User: The target is an HD domain-containing protein from Lachnospiraceae.

Target sequence: MKRIDQILSHPVFREQFALLQEAEKDRIFCRHTMEHFLDVARLMYIYNLEDQAGFSKEMIYATGLLHDIGRYEQMEKGTPHHLAGARLAERILTDCDFSLTEQKSILAAIRSHRVKDTAETPLFSRYLYRADKQSRNCLYCPARNACNWPEEKMNLTICY

Starting binder: MLTAKELYKLLIEYREKKGPQEFYKEFEGMPHYDDDITDEEYFRSVAEWLKENKPDFVEFLEKQ

Backbone model:
């Protein structure tokens, strides 16, 4: 995936990812790691294949890698990460030759991924929301004993 | 005085002793972890809720 390699090497992505890893080094709960980003992308791709929805692999992986790119700015400045993330993602996607049509879908998904989706929410955005919720395994989470999530929100089975 | 993180650790120890069913009944309405916030923000939100809604429980924990 050529454009995904461009995202991974993009100076804004590398800087924001490194800053996020350092800022979260002592985070006990749900870290925002490369493993998380790739799990989200892989779940979205599985949903896409099962539904025969026809979204491209590069759109899906770009979305998974970029959906939390705004979290460091949220920590530092208080900017909501879905807004900071959309702005940073737009810059990266433009530099990596994503079309305006592709960017529209990716940025819409990023802007909405922390808002409960509805039947009116575009399918691609619904994939990101679901993948983000399903990407964690709570059964074997090292922080499970300290975690106070209600059981109905926890991922206590393997769905994918 | 206990920090928010220290208070949270003692709260979780109490949950282990009490059992989850009785714990969640006693602490209905307590904030749950949210991926959108830092661990520090979460611990502070729980500590604030406990001080407002369970002041006698906070006093009990601080005697330990």
């Amino acid at each position: 995936m050529k454009r995904i390699d461009q995202i991974l090497s993009h100076p804004v992505f590398r800087e924001q990812f490194a800053l996020l890893q350092e800022a979260e080094k002592d985070r006990i709960f749900c870290r925002h790691t490369m493993e998380h980003f790739l799990d989200v992308a892989r779940l979205m791709y599985i949903y896409n294949l099962e539904d025969q929805a026809g979204f491209s692999k590069e759109m899906i992986y770009a979305t998974g890698l970029l959906h939390d790119i705004g979290r460091y700015e949220q920590m530092e400045k208080g900017t909501p990460h879905h807004l900071a993330g959309a702005r940073l993602a737009e810059r990266i996607l433009t530099d990596c030759d994503f079309s305006l049509t592709e960017q529209k879908s990716i940025l819409a998904a990023i802007r909405s991924h922390r808002v409960k989706d509805t039947a009116e929410t575009p399918l691609f955005s619904r994939y990101l929301y679901r993948a983000d919720k399903q990407s964690r395994n709570c059964l074997y989470c090292p922080a499970r004993n300290a975690c106070n999530w209600p059981e109905e929100k926890m991922n206590l089975t393997i769905c994918y | 005085m206990l920090t928010a993180k220290e208070l949270y650790k003692l709260l979780i120890e109490y949950r282990e002793k009490k059992g989850p069913q009785e714990f969640y009944k006693e602490f209905e309405g307590m904030p749950h972890y949210d991926d959108d916030i830092t661990d520090e923000e979460y611990f502070r939100s729980v500590a604030e809720w406990l001080k407002e809604n369970k002041p006698d429980f906070v006093e009990f924990l601080e005697k330990q």

Reply: All structures and outcomes here are computed predictions, not measurements, and real binding may differ.

User: Should I expect p.Asp39Ile, in the binder's third helix, to boost binding? The starting design has no reliable pose, so Asp39's partners are unknown.

Reply: No, expect a decline. The variant cannot be placed reliably either, so contacts offer no explanation. The starting design remains the reference.

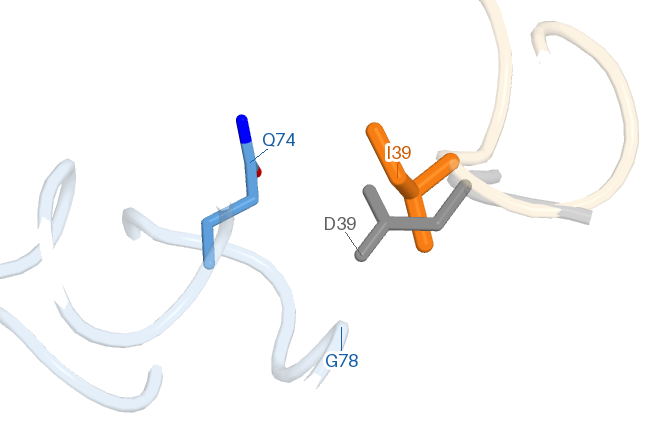
p.Asp39Ile near target Gln74 and Gly78, with the old binder overlaid on the new pose (old side chain gray, new orange, target residues blue). In every panel, a dashed line is a polar contact in that particular model; some don't hold up in repeat predictions, and the text doesn't count them.

User: Binder loop residue His32 also lacks known partners. True or false: p.His32Arg binds less tightly than the reference.

Reply: False; it is predicted to bind more tightly and becomes the reference. Arg32 hydrogen-bonds to target Asn148, including its backbone, and rests against Pro150, which may help settle the pose.

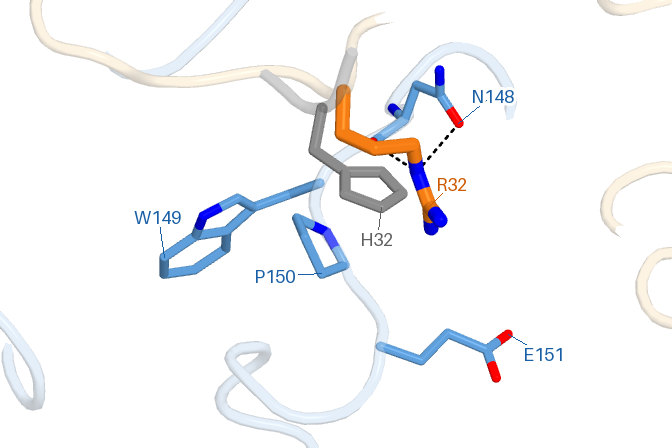
p.His32Arg beside target Asn148, Trp149 and Pro150.

User: Binder Tyr42, in helix 3, touches and hydrogen-bonds to target Asn148. Is p.Tyr42His likely to strengthen binding?

Reply: Yes, a large gain is predicted, making this the reference. His42 keeps the hydrogen bond without the packing. Binder Tyr8 and Tyr33 gain contacts with target Asn148, and Tyr33 bonds to target Cys30's backbone, while binder Tyr24 and Arg32 give up Asn148 contacts. The smaller ring may let the interface seat better.

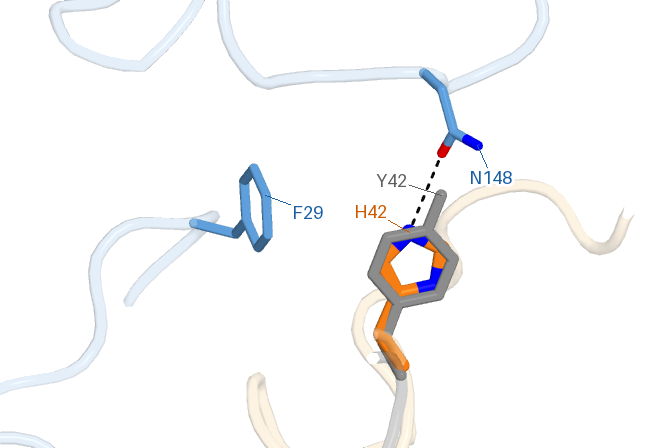
p.Tyr42His with target Phe29 and Asn148.

User: Binder loop residue Tyr33 lies against target Phe29, Cys30 and Trp149 and hydrogen-bonds to Arg27, Cys30 and Asn148. I'm thinking about p.Tyr33Pro. Worth it?

Reply: Probably not; binding is predicted to fall sharply, with no dependable pose. Proline lacks both the aromatic ring and the backbone NH, which probably help anchor this loop.

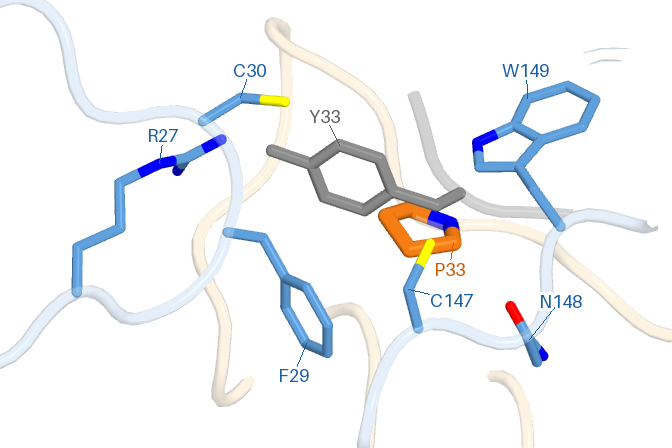
p.Tyr33Pro among target Arg27, Phe29, Cys30 and Asn148.

User: Binder loop residue Met30 only grazes target Asn148. Should p.Met30His be considered a downgrade?

Reply: Yes, a large predicted downgrade. The binder docks differently, with His30 just brushing target Asn145, Ala146 and Cys147. A polar ring may fit poorly where flexible methionine sits.

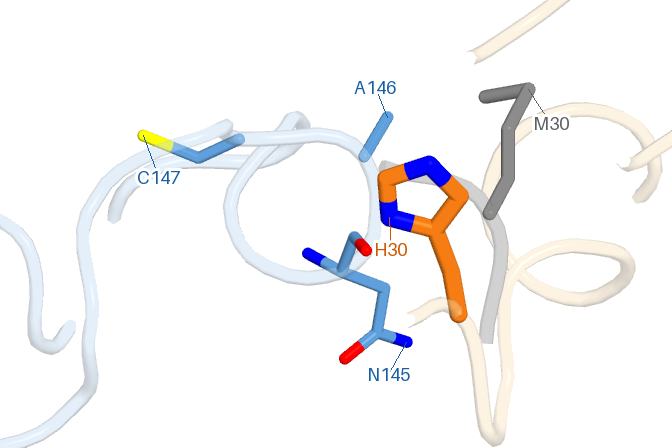
p.Met30His near target Asn145, Ala146 and Cys147, with the old binder overlaid on the new pose.

User: Binder loop residue Asp36 forms a salt bridge with target Arg71, hydrogen-bonds to Gln74 and His81, and touches Arg114. Does p.Asp36Arg compromise binding?

Reply: No, it roughly matches the reference in the prediction and is not kept. Arg36 loses the salt bridge and nears the like charge of target Arg114, but forms backbone-mediated hydrogen bonds with Arg71 and Arg114. New bonds from binder Tyr8 and Tyr24 to target Asn148 may compensate.

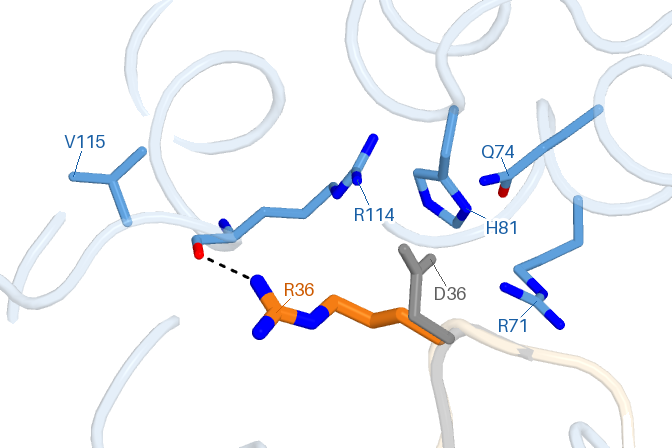
p.Asp36Arg among target Arg71, Gln74, His81 and Arg114.

User: Should I expect p.Asp36Thr, replacing that same salt-bridging aspartate, to boost binding?

Reply: No, expect a decline. Thr36 keeps its backbone bond to target Gln74 and touches Arg114, but loses Arg71 and His81. Unlike arginine, it apparently brings nothing in exchange.

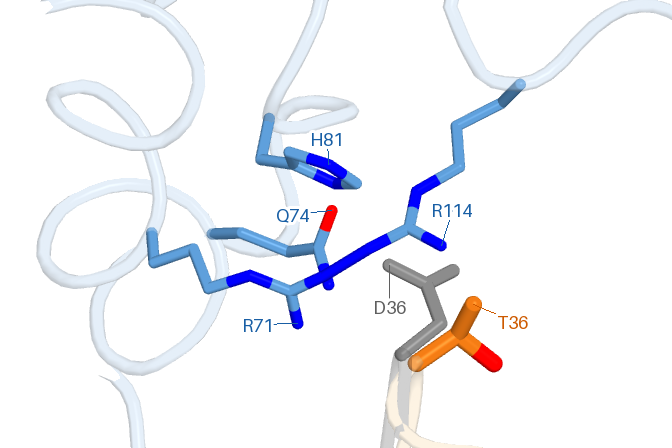
p.Asp36Thr among target Arg71, Gln74, His81 and Arg114.

User: Binder Arg32 now bonds to target Asn148's backbone and touches Pro150. True or false: the reversion p.Arg32His binds less tightly than the reference.

Reply: False; it is predicted to bind much more tightly and becomes the reference. His32 nestles against target Trp149, Pro150 and Lys153. Binder Tyr8, Ile12 and Tyr24 gain contacts with target Asn148, although binder His42 loses its bond there and Tyr33 sheds some contacts. The preference at position 32 has reversed, apparently because His42 is now present.

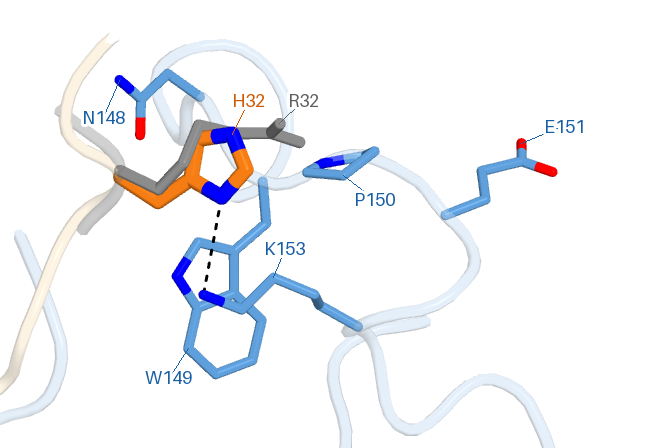
p.Arg32His beside target Asn148, Trp149, Pro150 and Lys153.

User: Binder Met30 now rests against target Asn148. Is p.Met30Leu likely to strengthen binding?

Reply: No, it probably weakens it. Leu30 scarcely reaches that asparagine, perhaps because its branched side chain is shorter.

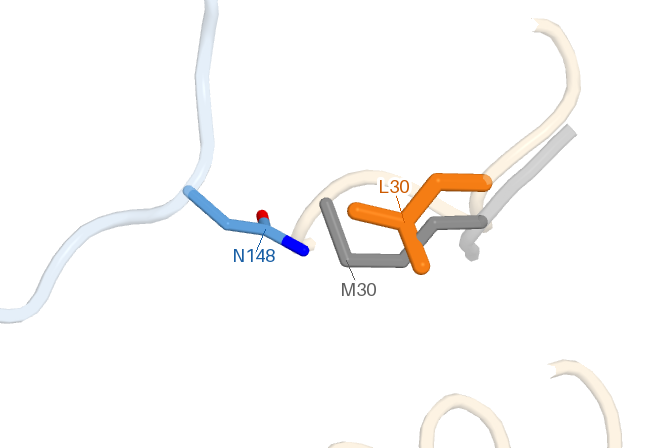
p.Met30Leu beside target Asn148.

User: Binder Tyr24, in helix 2, lies against target Asn148, Trp149 and Pro150 and bonds to the backbone of the first two. Is p.Tyr24Trp worth it?

Reply: Probably not; binding is predicted to fall steeply. Trp24 keeps the packing but loses those hydrogen bonds, and binder Ile12 and His32 lose contacts too. Tyrosine's hydroxyl seems to matter more than extra aromatic surface.

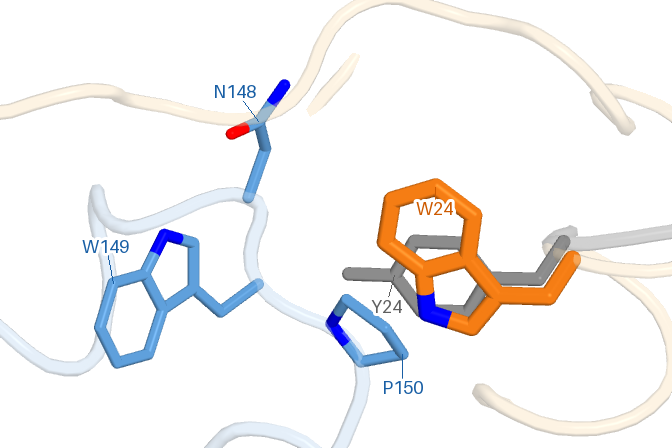
p.Tyr24Trp with target Asn148, Trp149 and Pro150.

User: Binder Tyr8, in helix 1, touches target Phe29, Ala146 and Asn148 and bonds to the backbone of the last two. Would p.Tyr8Gln be a downgrade?

Reply: Yes, a large one is expected. Gln8 only skims target Ala146. Binder Ile12, Tyr24 and Asp36 lose contacts, though Arg15 and Tyr24 find new ones. Glutamine probably cannot fill the ring's space.

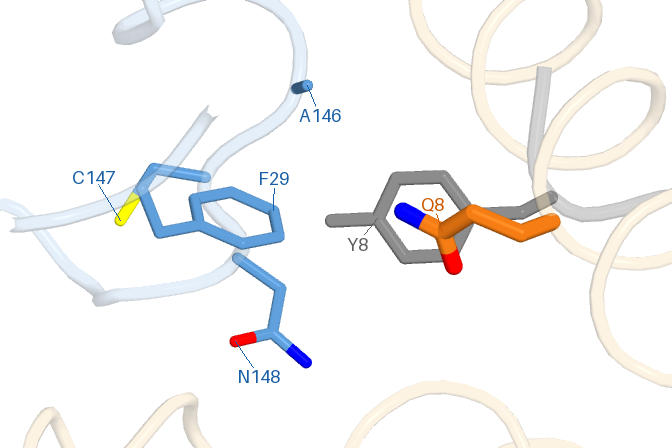
p.Tyr8Gln near target Phe29, Ala146 and Asn148.

User: Binder Tyr33 now touches target Phe29 and Cys30 and bonds to Arg27, Asn148 and Trp149. Does p.Tyr33Pro compromise binding in this reference?

Reply: Yes, predicted binding suffers greatly. Pro33 touches target Phe29, Cys147 and Trp149 and keeps the backbone bond to Trp149, but loses the bonds to Arg27 and Asn148. New bonds from binder His32 to target Asn148 apparently cannot make up for that.

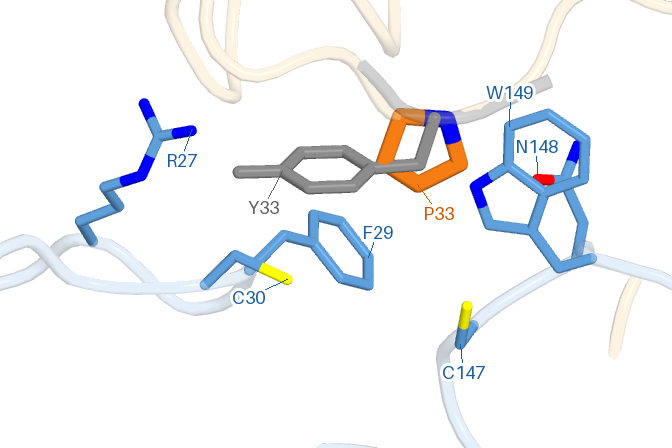
p.Tyr33Pro among target Arg27, Phe29, Asn148 and Trp149.

User: Back at binder Tyr24, against target Asn148 through Pro150, should I expect a boost from p.Tyr24Ile?

Reply: No, expect a large decline. Ile24 makes no lasting target contact, and binder Ile12, Met30 and His32 lose packing. Isoleucine has no hydroxyl and is probably too short.

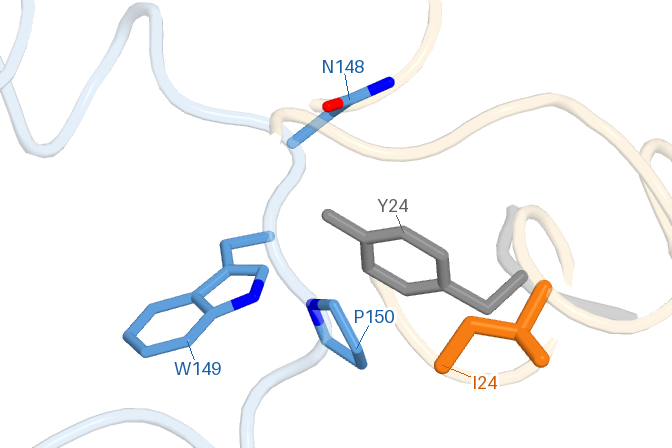
p.Tyr24Ile with target Asn148, Trp149 and Pro150.

User: Binder Asp39 now sits against target Arg27, Ile28 and Phe29 and bonds to Ile28's backbone. True or false: p.Asp39Leu binds less tightly than the reference.

Reply: True, predicted binding is far weaker. Leu39 still touches target Ile28 and Phe29, but its side chain cannot hydrogen-bond. Binder Tyr8 and Phe43 lose target Phe29. Despite a new salt bridge from binder Asp35 to target Arg27, losing the polar anchor seems costly.

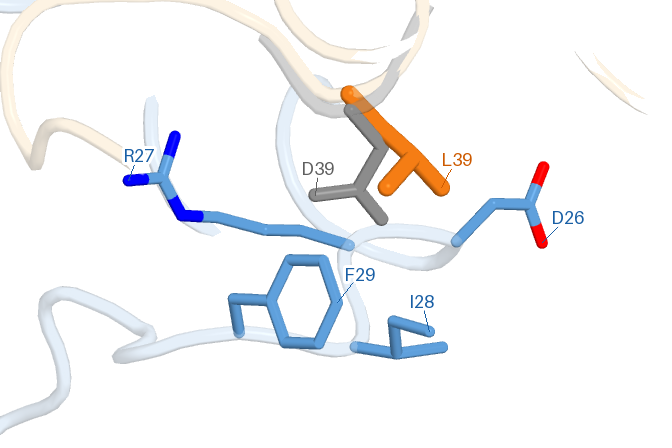
p.Asp39Leu beside target Arg27, Ile28 and Phe29.

User: Binder loop residue Thr38 lightly brushes target Arg27 and Met75. Is p.Thr38Gln likely to strengthen binding?

Reply: No, it is predicted to weaken it greatly, leaving no trustworthy pose. Such faint contacts do not explain this. Threonine might cap the start of helix 3, but that is conjecture.

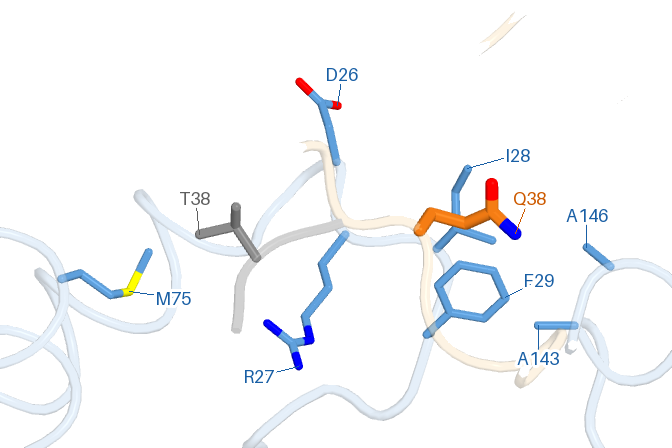
p.Thr38Gln overlaid on the earlier design's pose, near target Arg27 and Met75.

User: I'm thinking about p.Tyr8Phe, at the binder tyrosine that bonds to the target backbone at Ala146 and Asn148. Worth it?

Reply: Probably not; binding is predicted to fall. Phe8 still touches target Phe29 and Asn148 but loses the hydrogen bonds. The drop is milder than with glutamine, suggesting that ring and hydroxyl both contribute.

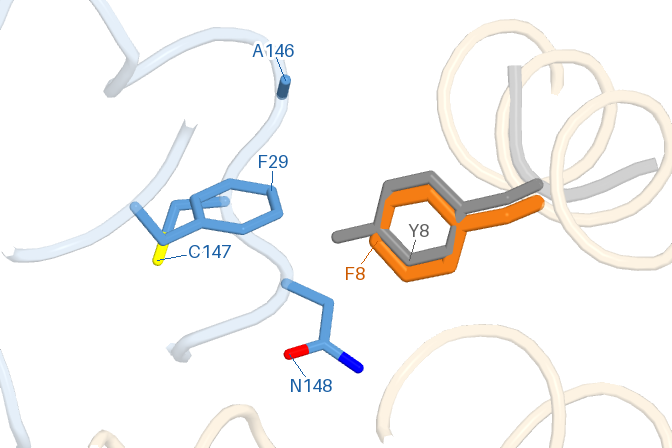
p.Tyr8Phe near target Phe29, Ala146 and Asn148.

User: Should p.Met30Ile, replacing the binder methionine against target Asn148, be considered a downgrade?

Reply: Yes, a predicted downgrade. Ile30 has no stable target contact, and binder His42 loses target Phe29. As with leucine, reach may be the problem.

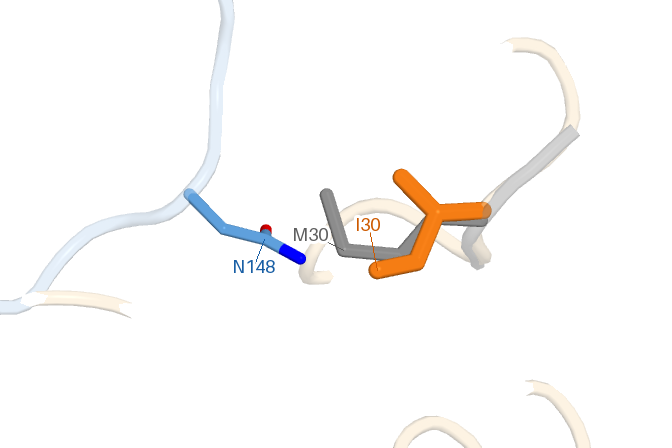
p.Met30Ile beside target Asn148.

User: Which design is best overall, and what does this target want?

Reply: The best is the reference produced by p.Arg32His: MLTAKELYKLLIEYREKKGPQEFYKEFEGMPHYDDDITDEEHFRSVAEWLKENKPDFVEFLEKQ

It differs from the start only by p.Tyr42His, yet has far better predicted binding and a confidently modelled interface.

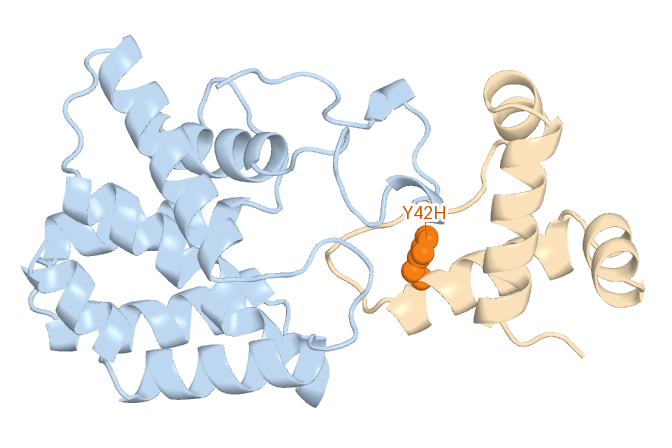
The final complex, with the target pale blue, the binder pale orange and the p.Tyr42His side chain as orange spheres.

The predictions favor a binder that surrounds target Asn148, Trp149 and Pro150 while also holding Arg27 through Cys30. Binder positions 8, 24 and 33 do best with tyrosine, which combines ring packing with hydrogen bonds. Long, flexible methionine suits position 30. Histidine suits position 42, against target Phe29, and with it in place histidine also beats arginine at 32.

Binder Asp39 supplies a favored hydrogen bond to the target backbone. Binder Asp35 and Asp36 face a basic patch formed by target Arg71 and Arg114, although arginine's even result at 36 suggests that negative charge is not essential there.

The predictions argue against proline at 33, losing the hydroxyl at 8 or 24, branched residues or histidine at 30, threonine at 36, and leucine or isoleucine at 39. They also favor threonine over glutamine at 38, so a residue with little target contact is not necessarily free to change.